The target was a HEAT repeat domain-containing protein from Aeromonas.

Target sequence: MMNNEQKLIHHLLAGVKDPRSDVKAAALIAIGESGMIDEDLFIAALEDGVKDPRADVKAAAHAGMGRMLRNSNRQ

Starting antibody Fv: VH: EVQLQESGPSLVKPSQTLSLTCSVTGDTDDIYRWSWIRKFPGNKLEYMGYITLEDITYYHPSLKSRISITRDTSKNQHYLQLSSVTTEDTATYYCANNGFKYWGEGTLVTVSA VL: DIVLTQSPATLSVTPGDSVSLSCRASQSVKQDLHWYQQKSHESPRLLIKYATVLMSGIPSRFSGSGSGTDFTLSINSVETEDFGMYFCQQLYSETVTFGGGTKLEIK

Predicted complex (target, then binder):
């Protein structure tokens, strides 16, 4: 049985695989806001996002990376 | 490589429930969502909905009262149920993955008295 | 729903001709548009994802262009295997929709 943190991680990862640009972009931003820099699948999702052919998804991936760095350093 | 195959009855009577299975084989590591699409006579395609690996569903609003999409994780199978069918539900039914790269071969379902 | 209008409905050509197929959306779908080929008795085959990205294994004579509301699928030097139906699909809205299709047939 997954705990709530694990469930949320899986939902965010599902969001970055959604074919809709708005959904994927929102998921990438949220991954960055989490600050979970040691979550390898989140890092891989951000790196994949910068390669997305759609400009708004690329922008969200870059923003997510910046937010990840900021939020992981707050502690 | 992923392969999908639809199965189920090819003939359904009006007012009954149409039930189909999508069986998935191959490497599914990057696949998290399974869609159902149908093609009516006259080449009109309609997106019906999806289910995710976390059992989250989306249904097209026009079908929302009649459609159910479920899955069995242990069998790598996803299921479509469409209740109260009419002759207007006659179509070829496809399942597809989240990127729409992989489609099943399709199965024709005829709704006829 | 976002309506996708494909034109022409039918396009009759000789192998070797170059053609363009149009898909117009009733509102902007940004780049969230796919192109499919479907031959008789086959499932749809994804040709172009996100308006411009050619899928692996699809011949380079196929290309896609456009964004927003106006999209084009181009086939440079049609081959006999290319005859069939072509559909566009938008994935911008939660309610995914398809165009009505263009039939590419031999003249």
């Amino acid at each position: 049985m997954m705990n709530n943190e694990q469930k949320l991680i899986h939902h965010l990862l599902a969001g970055v695989k959604d074919p809709r640009s708005d959904v994927k972009a929102a998921a990438l931003i949220a991954i960055g806001e989490s600050g979970m820099i040691d979550e390898d699948l989140f890092i891989a999702a951000l790196e994949d996002g910068v390669k997305d052919p759609r400009a708004d998804v690329k922008a969200a991936a870059h923003a997510g990376m910046g937010r990840m760095l900021r939020n992981s350093n707050r502690q | 490589e992923v392969q999908l195959q639809e199965s189920g009855p090819s003939l359904v009577k009006p007012s009954q429930t149409l039930s189909l299975t999508c069986s998935v084989t191959g490497d599914t590591d990057d696949i998290y969502r399974w869609s159902w699409i149908r093609k009516f006579p006259g080449n009109k395609l309609e997106y019906m909905g999806y289910i995710t690996l976390e059992d989250i569903t989306y249904y097209h609003p026009s079908l929302k009262s009649r459609i159910s999409i479920t899955r069995d994780t242990s069998k790598n199978q996803h299921y479509l149920q469409l209740s109260s069918v009419t002759t207007e539900d006659t179509a070829t039914y496809y399942c597809a993955n989240n990127g729409f790269k992989y489609w099943g071969e399709g199965t024709l379902v005829t709704v006829s008295a | 729903d976002i309506v996708l209008t494909q034109s022409p409905a039918t396009l009759s050509v000789t192998p070797g001709d170059s053609v363009s197929l149009s898909c117009r959306a009733s509102q902007s779908v940004k780049q969230d548009l796919h192109w499919y080929q479907q031959k008789s008795h086959e499932s749809p085959r994804l040709l172009i994802k996100y308006a411009t990205v050619l899928m692996s294994g699809i011949p380079s004579r196929f290309s896609g262009s456009g964004s927003g509301t106006d999209f084009t699928l181009s086939i440079n030097s049609v081959e006999t295997e290319d005859f069939g139906m072509y559909f566009c699909q938008q994935l911008y809205s939660e309610t995914v929709t398809f165009g009505g299709g263009t039939k590419l047939e031999i003249k």

Nothing here was measured: every structure and outcome came from a computational prediction.

## Variant 1: L:Q31

The first swap was Q to R at position L:31, in CDR-L1. (H: and L: mark the antibody's heavy and light chains, each numbered sequentially; unprefixed residues are the target's.) The starting design, the first incumbent, had no dependable pose, so the glutamine had no assignable partners.

The variant underperformed in silico and was discarded. It was equally hard to place on the target, so contacts could not explain the decline.

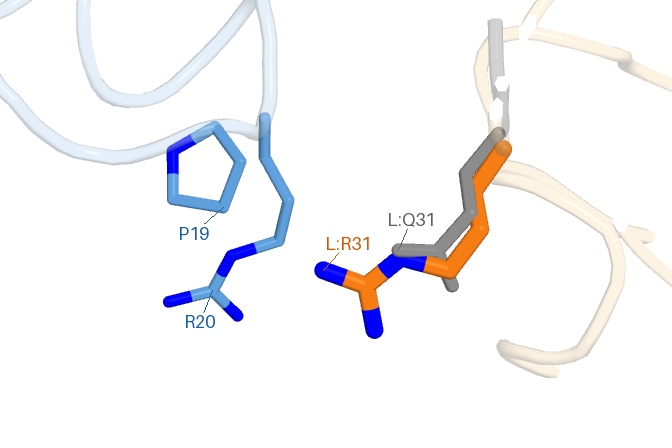
Q to R at L:31 near target P19 and R20, with the old binder laid onto the new pose; close-ups show old side chains in gray, new ones in orange and target residues in blue. Only one of the repeated predictions is pictured each time, with dashes for its possible hydrogen bonds; the text goes by what most predictions agree on, which may be fewer bonds.

## Variant 2: H:Y32

Next came Y to D at position H:32, in CDR-H1, trading an aromatic ring for a small acid. The tyrosine's contacts were likewise unknown.

This variant performed about as well as the incumbent in silico, and the tyrosine stayed. With neither design reliably docked, the tie said little about what this position needed.

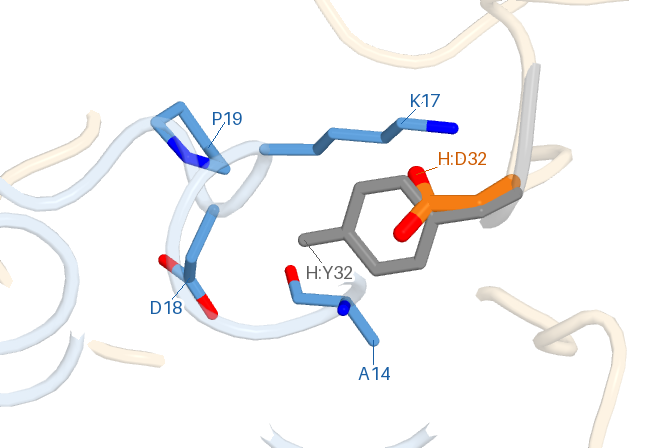
Y to D at H:32, with target A14, K17, D18 and P19.

## Variant 3: H:E54 and L:Y92

Two swaps came together: E to D at position H:54, in CDR-H2, and Y to F at position L:92, in CDR-L3. Neither old residue had established contacts.

The pair outperformed the starting design in silico and became the incumbent. A credible pose emerged, in which H:D54 hydrogen-bonded to target H10 and lay against H10 and H11, while L:F92 rested on D22. A carboxylate is a natural partner for histidine, but the gain could not be assigned to either swap alone.

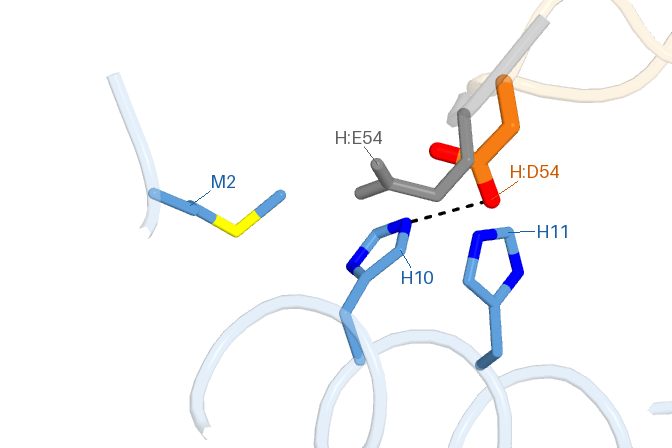
E to D at H:54, with target M2, H10 and H11.

## Variant 4: H:N98

In CDR-H3, the swap was N to R at position H:98. The asparagine had made a hydrogen bond to the backbone of target K17.

In silico, the variant underperformed by a wide margin and was dropped. Its pose became uncertain. A compact amide suits a nearby backbone group, whereas arginine may have been too long and too positive for a stretch bearing K17 and R20.

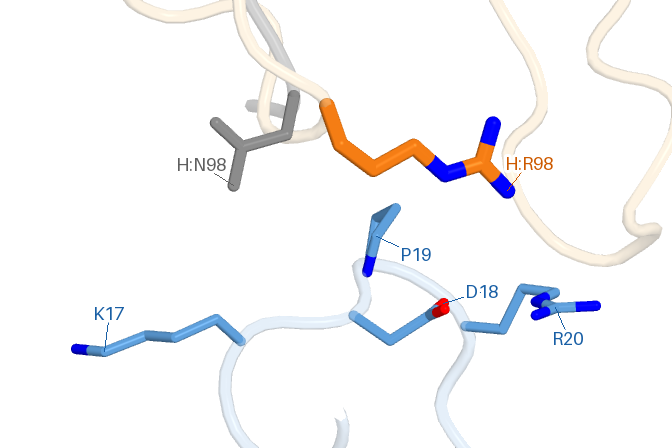
N to R at H:98, with target K17, D18, P19 and R20.

## Variant 5: H:D30 and L:E94

This variant combined D to E at position H:30, in CDR-H1, with E to Q at position L:94, in CDR-L3. H:D30 had only grazed target K17, while L:E94 lay against R20 and formed a salt bridge with it.

The combination badly underperformed in silico, leaving the incumbent in place. No reliable pose remained. Glutamine keeps glutamate's shape without its charge, so losing the salt bridge was a plausible cause, though the heavy-chain swap could have contributed.

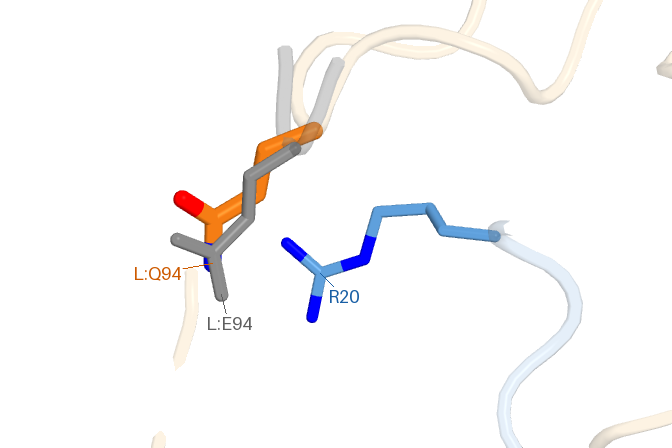
E to Q at L:94, with target R20.

## Variant 6: H:R33

The swap here was R to M at position H:33, in CDR-H1. The arginine had mixed surroundings: a salt bridge with target D18, contact with P19, and the like charge of R20 close by.

Methionine underperformed arginine in silico and was not kept. The complex could not be placed with confidence. Shedding the positive charge was evidently not enough, perhaps because a long side chain remained without a salt bridge to compensate.

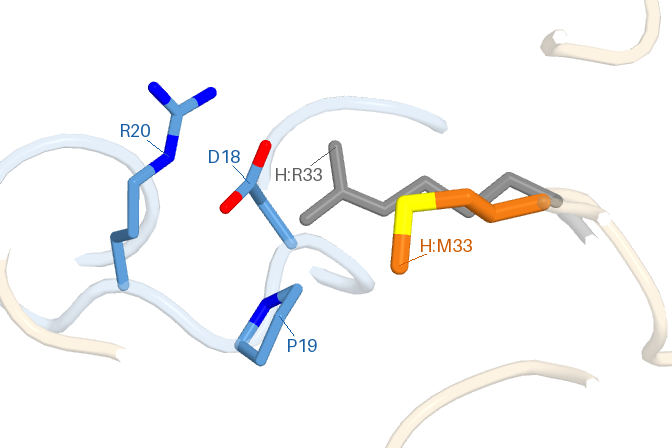
R to M at H:33 near target D18, P19 and R20, with the variant laid onto the earlier design's pose.

## Variant 7: L:K30

In CDR-L1, the swap was K to Y at position L:30. The lysine had formed salt bridges with target D22 and D56.

The incumbent stayed, as the variant heavily underperformed it in silico. The binding mode was no longer well defined. Neighboring carboxylates favor a positive partner, and a rigid, neutral ring probably could not stand in for the flexible lysine.

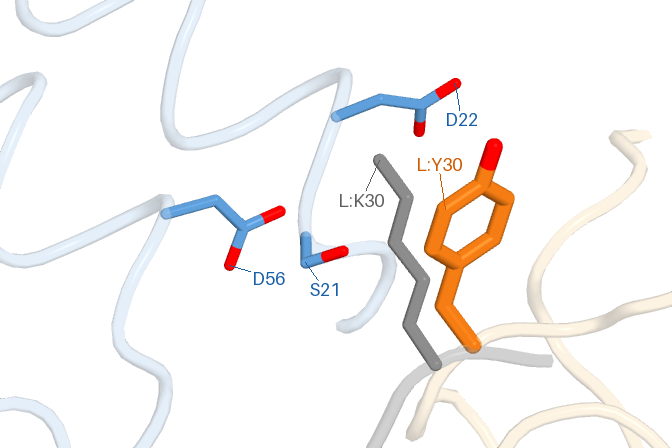
K to Y at L:30, with target S21, D22 and D56.

## Variant 8: H:R33 and L:D32

R to D at position H:33 was paired with D to S at position L:32, in CDR-L1. The arginine had engaged target D18 and P19, near R20. The aspartate had nestled against S21, hydrogen-bonding to its side chain and backbone, and formed a salt bridge with R54.

This variant underperformed severely in silico and was rejected. It had no trustworthy pose. Either swap could have been responsible: one put an acid where it might repel D18, and the other removed the charge that paired with R54.

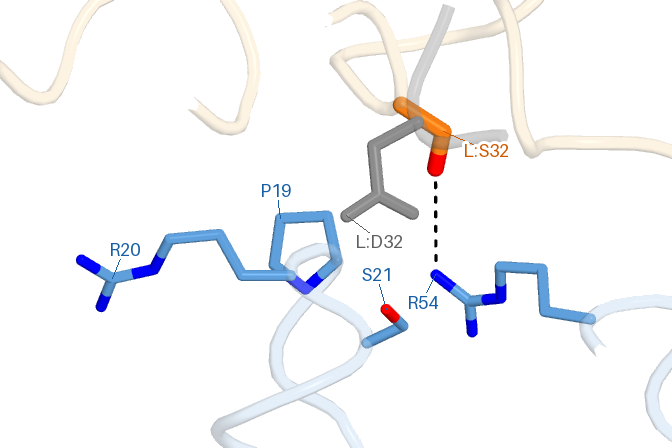
D to S at L:32, with target P19, R20, S21 and R54.

## Variant 9: L:D32

A single swap, D to E at position L:32, kept the charge and added one methylene. The aspartate had linked target S21 and R54.

The longer acid underperformed in silico, so aspartate was retained. Confidence in the pose was lost. Charge alone did not seem sufficient, probably because hydrogen bonds demand precise distances and angles that the extra length disturbed.

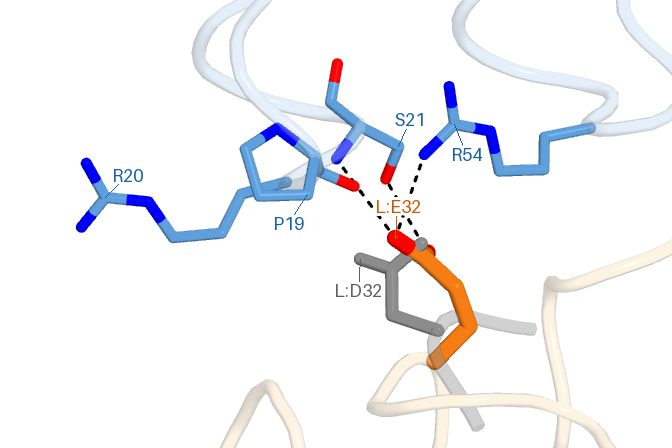
D to E at L:32, with target P19, R20, S21 and R54.

## Variant 10: H:R33 and L:V53

The swaps were R to S at position H:33 and V to M at position L:53, in CDR-L2. The arginine had contacted target D18 and P19, and the valine had sat against P53.

Together they underperformed the incumbent in silico, and neither was carried forward. The docking was again uncertain. Serine could not form the D18 salt bridge, and methionine may have fitted the proline less neatly, but their effects could not be separated.

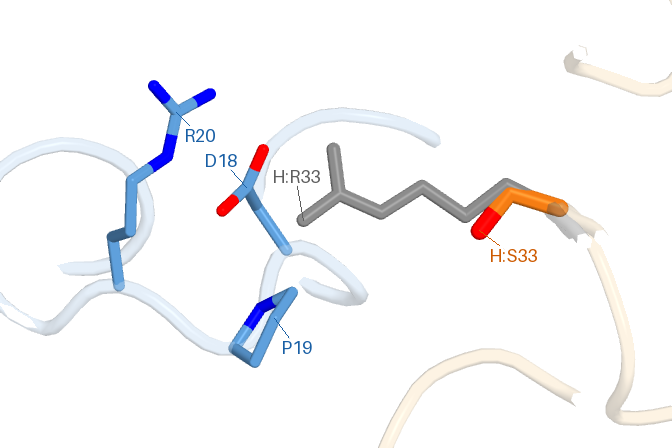
R to S at H:33 near target D18, P19 and R20, with the variant laid onto the earlier design's pose.

## Variant 11: H:K101

K to E at position H:101 reversed a charge in CDR-H3. The lysine had made no consistent contact with the target.

The variant outperformed the incumbent in silico and replaced it. Glutamate made no lasting contact either, so direct interactions did not explain the gain. An effect on loop shape or overall charge was possible.

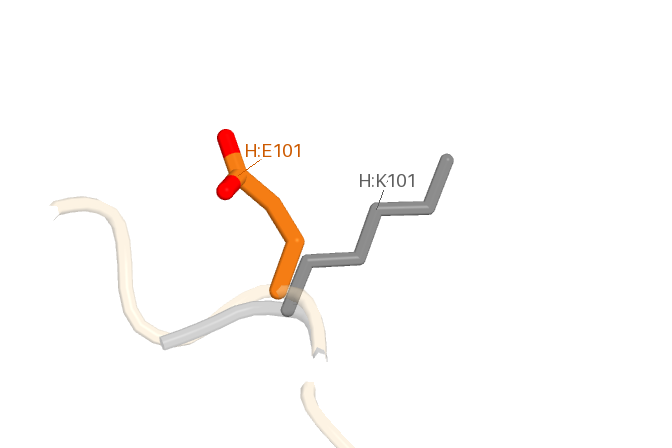
K to E at H:101, with no target residue close enough to be drawn.

## Variant 12: H:D54 and L:Q31

D to E at position H:54 came with Q to E at position L:31. The aspartate had contacted target H10 and H11, while the glutamine lay along R54 and hydrogen-bonded to the backbone of A55.

In silico the pair underperformed, and both swaps were discarded. H:E54 reproduced the histidine contacts. L:E31 still touched R54, but lost the A55 hydrogen bond and brought negative charge near D56. That made the light-chain swap the likelier cause, though it was not tested alone.

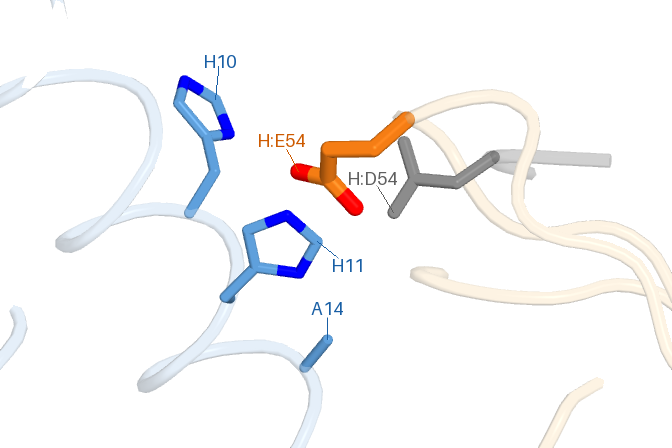
D to E at H:54, with target H10, H11 and A14.

## Variant 13: L:L91

In CDR-L3, the swap was L to F at position L:91. The leucine had rested against target P19.

Phenylalanine outperformed leucine in silico, giving a new incumbent. It kept the P19 contact, although L:Y50 lost a hydrogen bond to that residue's backbone. Aromatic faces stack well on proline rings, and a better fit may have outweighed the lost bond.

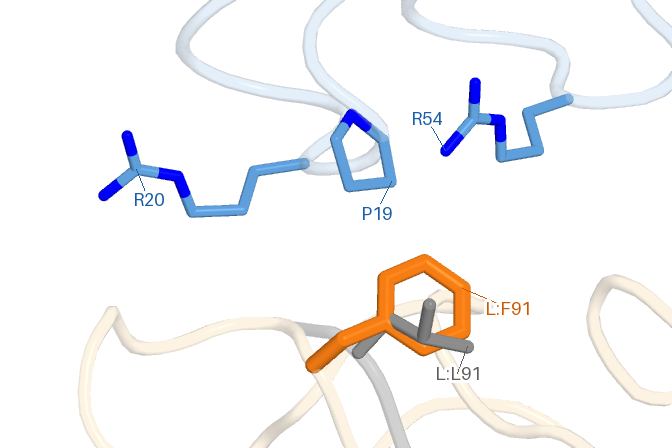
L to F at L:91, with target P19, R20 and R54.

## Variant 14: H:R33 and H:N98

R to M at position H:33 and N to R at position H:98 effectively moved an arginine between loops. H:R33 had engaged target D18 and P19, and H:N98 the backbone of K17.

The rearrangement underperformed in silico and was set aside. H:M33 leaned on D18, while H:R98 took over the D18 salt bridge, the P19 contact and the unfavorable closeness to R20. Elsewhere, new contacts formed with L13, H11 and S21, but H:D54 stopped packing against H10 and L:F92 left D22. Relocating the salt bridge apparently did not make up for these losses and the missing K17 bond.

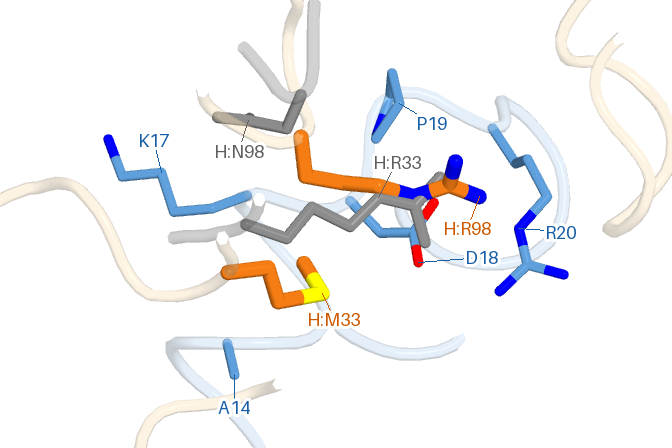
R to M at H:33 and N to R at H:98, with target A14, K17, D18, P19 and R20.

## Variant 15: H:N98

N to R at position H:98 was tried alone again, now alongside H:E101 and L:F91. The asparagine had still been bonded to the backbone of target K17.

The variant underperformed in silico, and the asparagine stayed. H:R98 touched P19 and sat near R20, with no salt bridge. H:Y32 gained contacts with H10 and L13, and L:F91 with R20, but H:R33 lost P19 and L:F92 lost D22. Every arginine variant at H:98 so far had fallen behind, suggesting that the small hydrogen-bonding amide suited the site better.

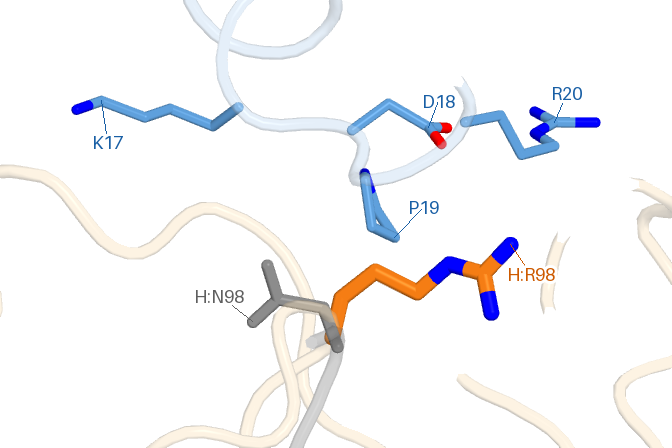
N to R at H:98, with target K17, D18, P19 and R20.

## Variant 16: H:R33 and L:F92

This variant joined R to G at position H:33 with F to H at position L:92. The arginine had paired with target D18 and touched P19, close to R20; the phenylalanine had rested on D22.

It outperformed the incumbent in silico and took its place. H:G33 made no persistent contact, and L:H92 only brushed R20, S21 and D22, so the new residues' contacts did not explain the gain. Glycine may have freed space or allowed a different loop shape. Relief of repulsion from R20 was an incomplete explanation, since methionine, serine and aspartate had also removed the positive charge, albeit in other backgrounds.

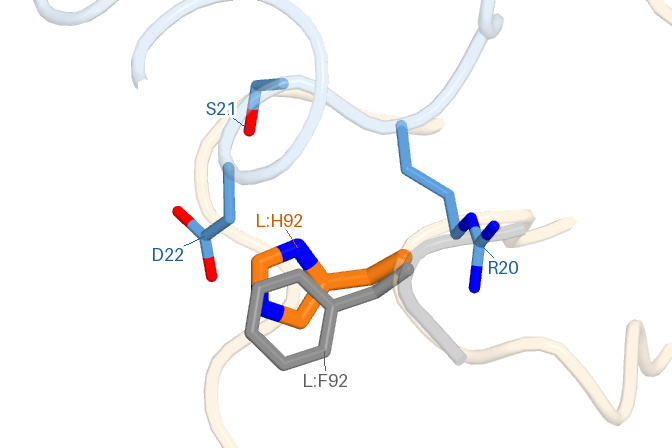
F to H at L:92, with target R20, S21 and D22.

## Variant 17: L:H92

H to F at position L:92 restored the phenylalanine while keeping H:G33. The histidine had been in light contact with target R20, S21 and D22.

The two designs performed about equally in silico, and the incumbent kept its histidine. L:F92 regained the D22 contact, and L:D32 picked up one with R20. Because either ring served, the preceding gain probably came from the glycine.

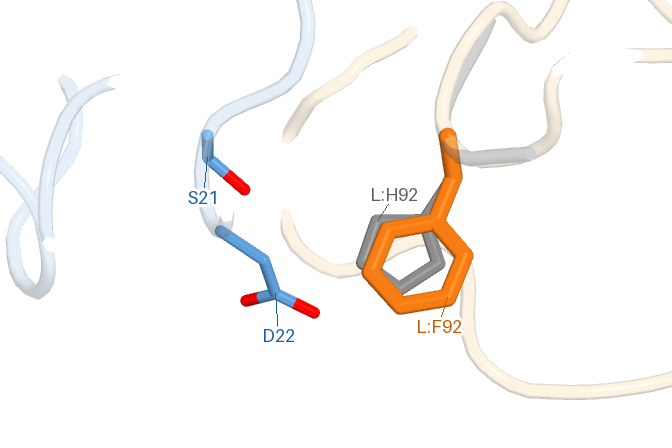
H to F at L:92, with target S21 and D22.

## Variant 18: L:V53 and L:F91

The swaps were V to T at position L:53 and F to V at position L:91. Each old residue had lain against a target proline, P53 and P19 respectively.

The variant underperformed drastically in silico and was not adopted. No convincing pose survived. One swap made a nonpolar contact more polar and the other shrank a side chain, so either or both may have weakened packing on the prolines.

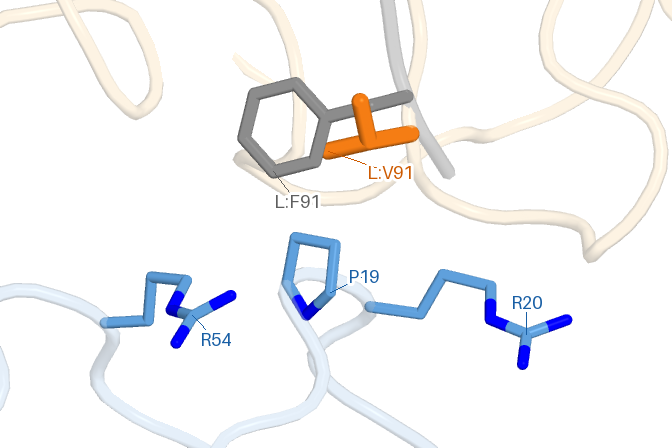
F to V at L:91, with target P19, R20 and R54.

## What the predictions favored

The best design was variant 16, carrying H:G33, H:D54, H:E101, L:F91 and L:H92. It far outperformed the starting design in silico and had a confidently predicted interface.

Final sequence: VH: EVQLQESGPSLVKPSQTLSLTCSVTGDTDDIYGWSWIRKFPGNKLEYMGYITLDDITYYHPSLKSRISITRDTSKNQHYLQLSSVTTEDTATYYCANNGFEYWGEGTLVTVSA VL: DIVLTQSPATLSVTPGDSVSLSCRASQSVKQDLHWYQQKSHESPRLLIKYATVLMSGIPSRFSGSGSGTDFTLSINSVETEDFGMYFCQQFHSETVTFGGGTKLEIK

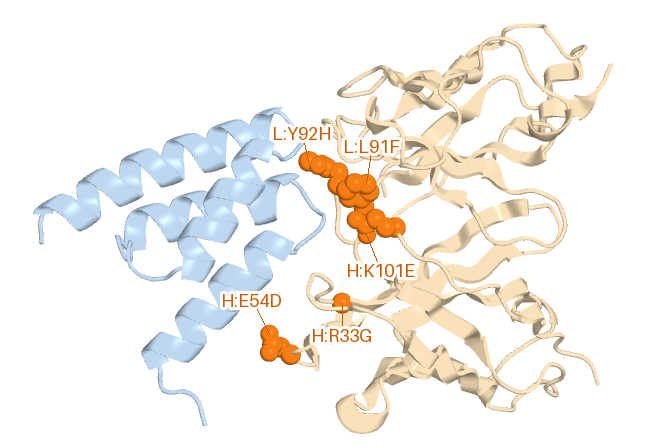
The final complex, with the target in pale blue, the binder in pale orange and side chains that differ from the start as orange spheres.

On the light chain, the predictions favored complementary charges: lysine at L:30 for target D22 and D56, a short acid at L:32 for S21 and R54, and glutamate at L:94 for R20. Neutral L:Q31 reached the backbone of A55. The target's prolines took nonpolar partners, with L:F91 on P19 and both L:V53 and L:Y50 on P53. L:92 accepted either histidine or phenylalanine.

On the heavy chain, an acid at H:54 met target H10 and H11, H:Y32 covered A14 and K17, and the backbone of H:D29 hydrogen-bonded to K17. Compact H:N98 bonded to the K17 backbone and touched P19. Glycine at H:33 and glutamate at H:101 were favored without steady contacts of their own.

The predictions argued against arginine at H:98, methionine at H:33, losing the charge at L:30 and lengthening the acid at L:32. Less certainly, because the evidence came wholly or partly from paired swaps, they also disfavored a charge at L:31, neutralizing L:32 or L:94, and smaller or more polar side chains against the prolines.